# Fitting a minibinder to a Streptomyces sigma factor

A protein surface that mixes greasy side chains with charged ones poses a double problem. A binder has to cover the nonpolar parts closely while leaving each nearby charge with either water or a partner. The surface here belongs to a sigma-70 family RNA polymerase sigma factor from an unclassified Streptomyces, possibly just one domain of it.

Target sequence: MSAELAETHVPLGRRIASDGYDEHDVHELRVETQVKYFKARMKGVPLRHGRPWPFLIHCYKWIRLDFHKKNPQNHERPGDVESLDLPDPAPCAMDQVALKEAIESFLERHLPDARERQVWLMTHRDHMGRTEIAKNLRIDRGTVSARLARAEERLRSLPPDELNHLL

Starting minibinder, 87 residues: QVDPLDLLIALLWIALNGLAEDYLAAAGDDEDAERRRAEAIETAENIARKLERRFGPDRVTVEIYPMKDGSLYVYIYATDEDEEEAR

Modelled complex:
């Protein structure tokens, strides 16, 4: 438990500061976030993939809401225009269908080899390991590794602007 | 059921790791190396802002942090619906 807090202490402070809070408020928000995280972990809340950061950030976002309820005059920080860009609402189910179709079209366009695309999807959509994929497809693990490496190289070679269509 | 955010994160992970490699490869104190490192950070931050804007900071957060050893720490943190109930 204390190792988890030590591991995330600096990154959490930097993450809170990126929202435009001053040093005093960063300290307060970090401490309250760590307390909320610790209380939940003592109650047995599991960590997704054994990683503390996603749940810690979830705790921070709830603590941030409480902070602004208690201190309404602190909603905005001077000079941070980027902190004024509120995110759009979470996508609805129809938006998720459209996103899924856009991703599938993107993968067909940029990974035209169906064998490479299949291995990439089994890895990232189905969360399968290379040995499991090899058994499922009845091919060598080395062939799985080669197909995945080629798929990743093709995707890595894309300029970041190609991903803007999905964002 | 597969969440399309998971697939998008997999794609962005490749791009972000590529930018972290570019940052590390831009070793040195000369102006050209500093410019390339700054460009890698700016590109990664633009991706992070768009992702967080589209899905909201409650669903996804991207951490980009220059480390003292010269590397660039990049990570995508996603919260699925089951983790929203943790309190």

Every structure and outcome below is a prediction, with no binding measurement behind it. Each step mutates the best design so far, the current lead, and is compared with it.

## The first helix and its contacts

Step 1 changes binder L to N at position 7, and the result is a large predicted loss. In the lead, L7 on the first helix rests against target I103, H124 and R125. The mutant has no reliable bound arrangement, so its contacts cannot be read. Asparagine is shorter and polar, and probably makes a poor substitute where a hydrocarbon surface is needed. The starting design remains the lead.

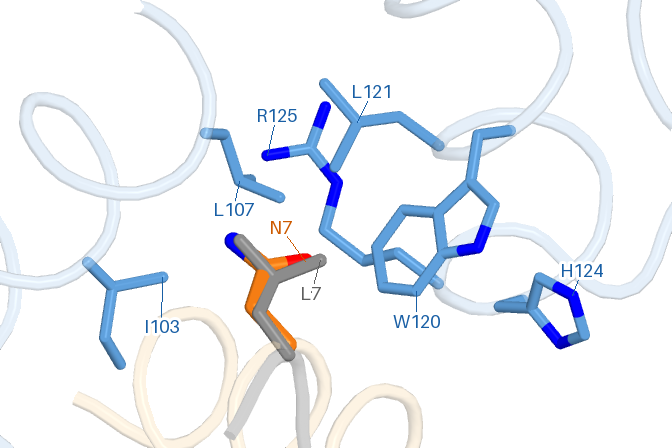
L to N at position 7 near target I103, W120, H124 and R125, with the old side chain gray, the new one orange and target residues blue. Only one of the repeated predictions is pictured each time, with dashes for its possible hydrogen bonds; some don't hold up in repeat predictions, and the text doesn't count them.

Step 2 combines L to M at position 8 with E to I at position 21. The predicted loss is large, and the pair is dropped. Binder L8 had touched target L166 and L167, while E21 formed a salt bridge with target R156. Methionine is nonpolar but more flexible than leucine, and isoleucine cannot pair with a charge. Either could explain why no convincing complex emerges.

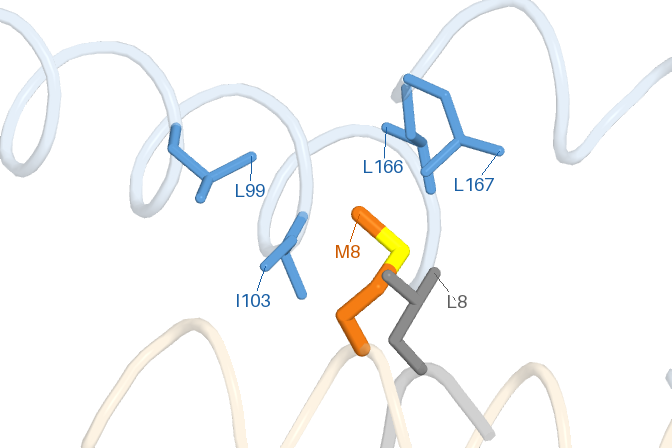
L to M at position 8, with target L99, I103, L166 and L167.

Step 3 makes Q to S at position 1, A to T at position 10 and E to D at position 21, for a predicted loss. Position 1 has no stable contact either way, and D21 keeps the bridge to target R156. Binder A10 touched target W120 and H124, but T10 retains only H124. The binder shifts, gaining some contacts and giving up others with target Q96, L167 and E152. Threonine's branched side chain may fit this helical site poorly, though its effect is not isolated. The lead stands.

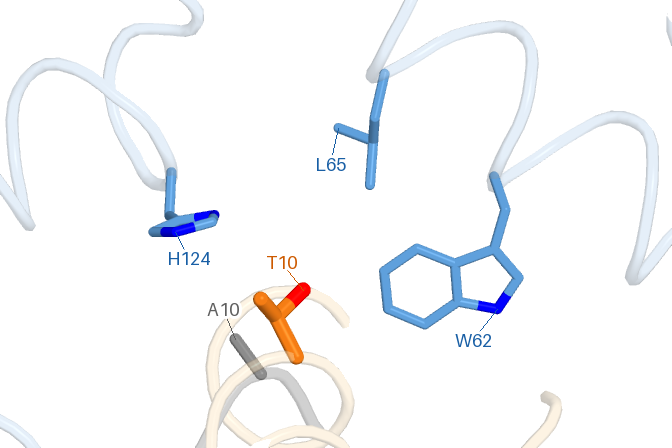
A to T at position 10, with target W62, L65 and H124 and the old binder overlaid on the new pose.

Step 4 brings together D to Y at position 6, E to I at position 21 and V to D at position 60. A large predicted loss follows, with no dependable placement of the binder, and none is kept. Binder D6 and E21 had paired with target R48 and R156, and neither replacement carries a charge. V60 has no lasting target contact, but aspartate in its strand could unsettle the binder's own fold.

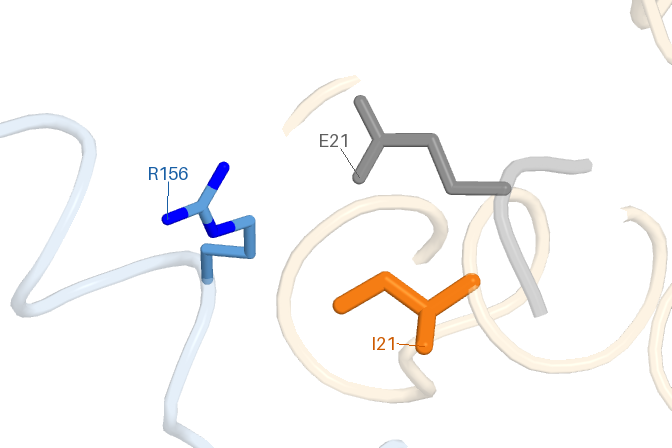
E to I at position 21 beside target R156, with the variant overlaid on the earlier pose.

Step 5 pairs L to S at position 11 with D to N at position 80, and is discarded as a large predicted loss. Binder L11 had nestled against target F106, W120 and L155, whereas D80 lies in a loop without a steady partner. The mutant's position on the target is uncertain. Serine is the likelier cause, since a small polar group would leave that greasy patch uncovered.

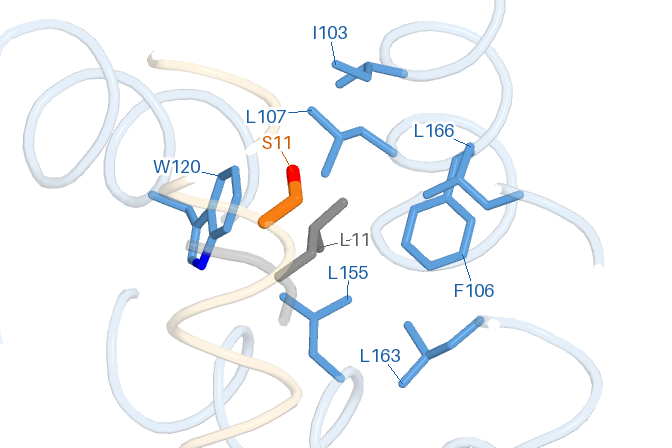
L to S at position 11, with target residues including F106, W120 and L155.

## Around target P160 and the nearby leucines

Step 6 changes L to Y at position 19 and yields a predicted gain. Binder L19, on the first helix, made no consistent target contact, but Y19 lies against target P160. Aromatic rings pair well with proline rings, which may explain the benefit. As the binder resettles, its L7 gains target W120, L11 gains L107 and A15 gains L163, while L8 loses L167 and F55 loses P91. This design becomes the current lead.

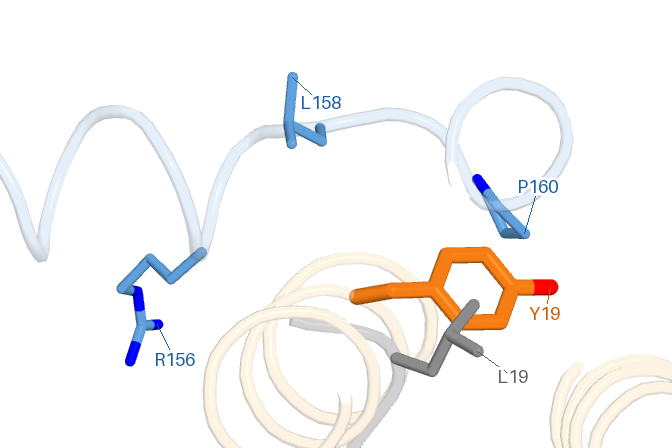
L to Y at position 19, with target R156, L158 and P160 and the old binder overlaid on the new pose.

Step 7 introduces L to E at position 8, E to W at position 21 and E to M at position 84. The outcome is a large predicted loss, so the lead is unchanged. No trustworthy complex is modelled. Glutamate would put a charge where binder L8 meets target L166, and tryptophan removes the salt bridge to target R156. Both are plausible costs, while loop position 84 had no regular contact to lose.

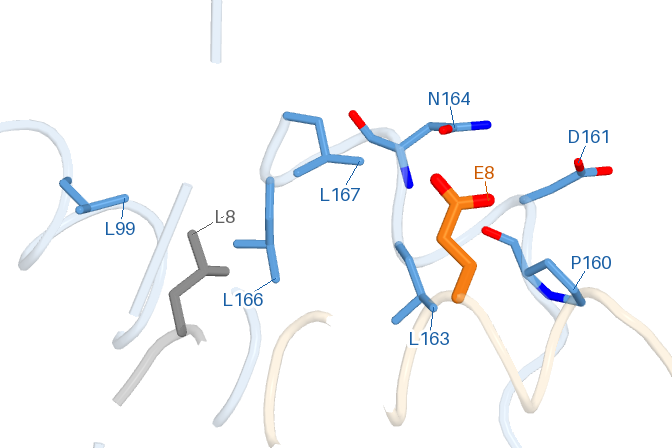
L to E at position 8, with target residues including L163, L166 and L167 and the variant overlaid on the earlier pose.

Step 8 tries L to Y at position 5 with L to F at position 51. These also bring a large predicted loss and are set aside. Binder L5 only grazes target L99, and L51, on the second helix, meets target L167. Larger, rigid rings might crowd either site, but with no clear binding geometry this step cannot tell them apart.

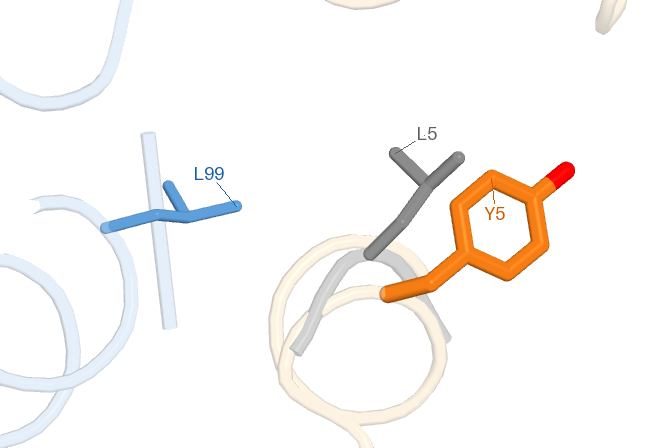
L to Y at position 5 near target L99, with the variant overlaid on the earlier pose.

In step 9, L to Y at position 11, L to I at position 16 and R to K at position 53 give a large predicted loss. The complex is again unresolved, and the lead holds. Binder L11 had contacted target F106, L107, W120 and L166, L16 touched target L163, and R53 had no steady partner. Variants with serine and tyrosine at position 11 have both lost ground, suggesting that the pocket suits a medium-sized nonpolar group, though neither mutation is tested alone.

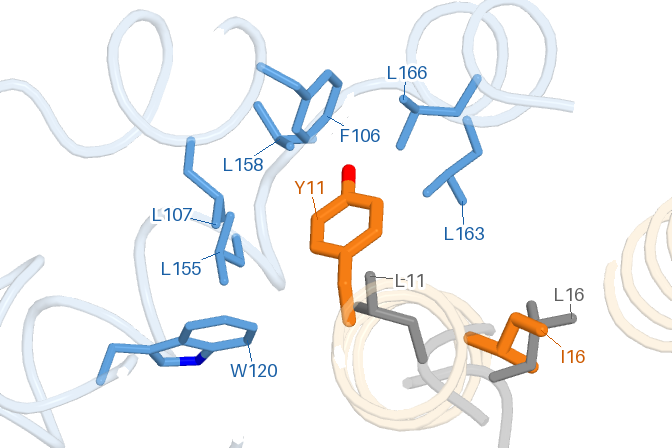
L to Y at position 11 and L to I at position 16, with target residues including F106, W120 and L163.

## The strands, loops and edges of the interface

Step 10 changes Y to H at position 73, with essentially no predicted change. Binder Y73, on the second strand, touched target V45, whereas H73 has no persistent contact. The binder moves, and its Y65 also loses target P46. These outlying contacts seem to contribute little. The mutation is not carried forward.

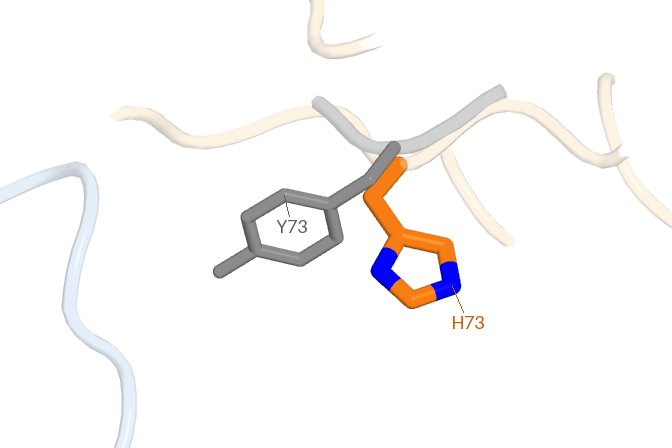
Y to H at position 73, with the old binder overlaid on the new pose.

Step 11 makes W to R at position 13, P to V at position 66 and D to L at position 82. Together they produce a predicted gain and form the new lead. None of the original residues had a stable target contact, nor do V66 and L82. Binder R13 sits near target R48, a normally unfavorable meeting of like charges. With a shift in position, binder T79 gains target H58 and Y65 loses P46. The contacts do not explain the gain, although valine may suit the first strand better than proline.

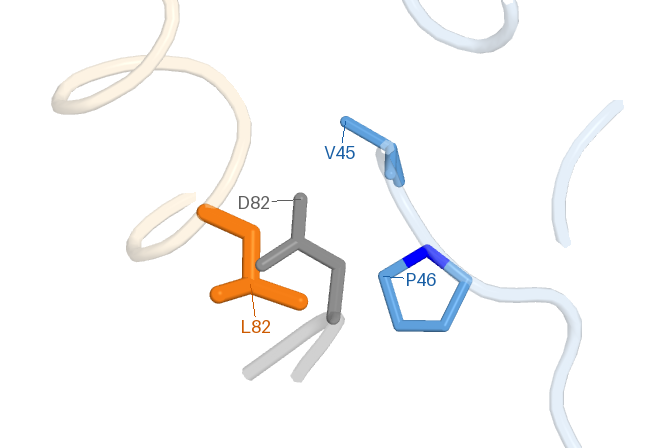
D to L at position 82, with target V45 and P46 and the old binder overlaid on the new pose.

Step 12 tests L to Y at position 5 alone, and the predicted loss is large. Binder L5 merely brushes target L99, yet the tyrosine mutant has no credible bound arrangement. So slight a contact does not account for the result, and the ring may instead disturb the binder's own packing. This mutation could have been enough to cause the loss in step 8. Leucine stays.

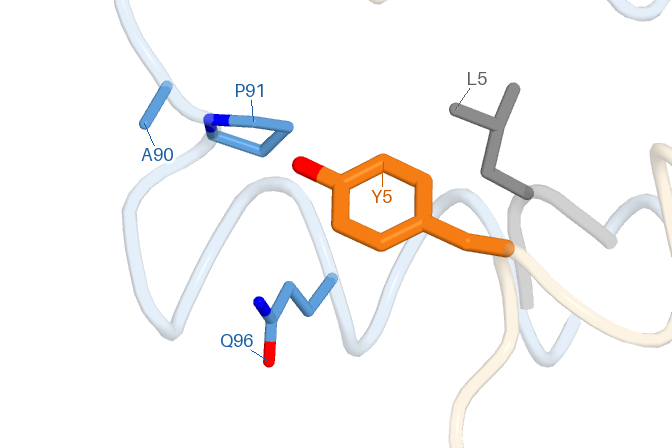
L to Y at position 5, with target A90, P91 and Q96.

Step 13 combines D to R at position 22 with Y to E at position 75, giving a predicted gain. Binder D22 had formed a salt bridge with target R156. In the shifted complex, R22 instead hydrogen-bonds to the backbone of target R156 and L158 and lies along S157. Arginine's long reach and multiple donors suit the carbonyls exposed at a helix end. Meanwhile, E75 gives up the contacts that binder Y75 made with target R51 and P54. The new hydrogen bonds are an appealing explanation, but the two effects are not separated. Both mutations enter the lead.

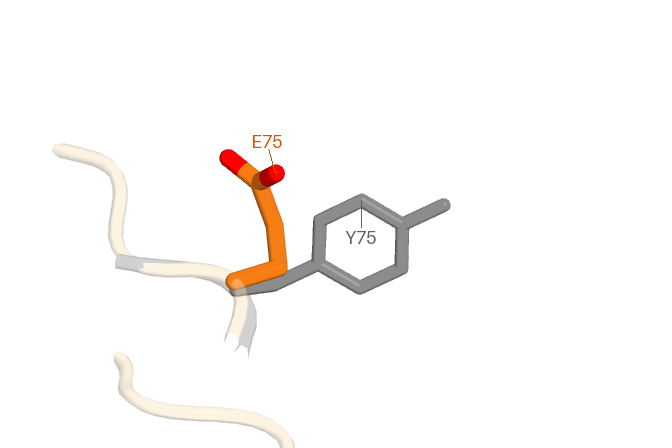
Y to E at position 75, with the old binder overlaid on the new pose.

Step 14, Q to S at position 1, leaves the prediction about level and is not adopted. Binder Q1 skims target K100, and S1 has no steady contact. The terminus appears tolerant, hinting that the loss in step 3 came from the other mutations.

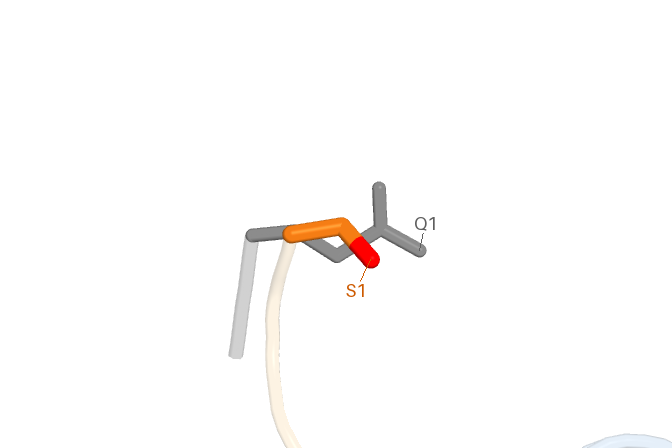
Q to S at position 1, with the old binder overlaid on the new pose.

Step 15 changes E to Q at position 85, and the predicted outcome is much the same as the lead's. Although the binder shifts, neither residue at this loop position holds a target contact, so the charge probably matters little. The lead is retained.

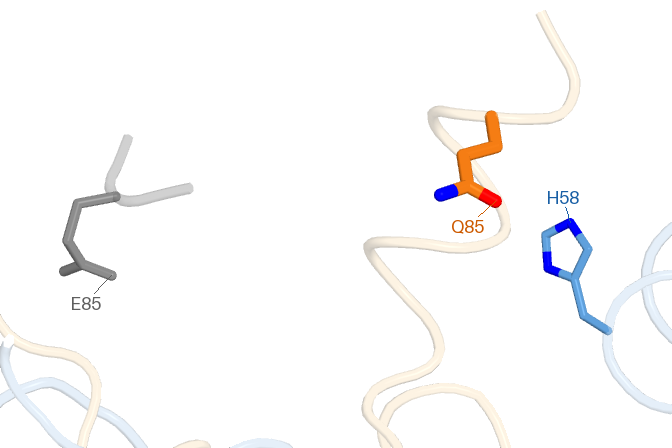
E to Q at position 85, with target H58 and the old binder overlaid on the new pose.

## What this target wants

The best design is the one from step 13, a large predicted gain over the start with a confidently modelled interface. It carries R13, Y19, R22, V66, E75 and L82.

Final sequence: QVDPLDLLIALLRIALNGYAERYLAAAGDDEDAERRRAEAIETAENIARKLERRFGPDRVTVEIYVMKDGSLYVEIYATDELEEEAR

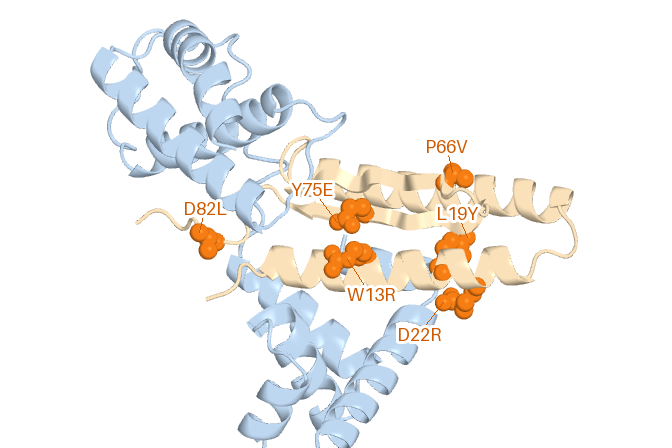
The whole final complex, with the target pale blue, the binder pale orange and side chains that differ from the start as orange spheres.

The predictions favor a nonpolar face on the binder's first helix. Binder L7 covers target I103, W120 and L121, L11 meets F106, L107 and W120, and small A10 fits beside W120 and H124. Binder L8, L12, I14, A15 and L16 extend this face over target L155, L163 and L166. From the second helix, I47 and L51 meet target L167, while K50 and R54 hydrogen-bond to N164 and the terminal backbone, respectively.

At the rim, the predictions favor an aromatic ring at binder position 19 against target P160. The best design also keeps an acid at position 21 for target R156 and offers arginine at 22 to the backbone, though neither is tested alone. The clearest things to avoid are asparagine at binder position 7 and tyrosine at 5. With less certainty, the predictions also disfavor a charge at 8, a polar or oversized residue at 11, and removing the acid at 21.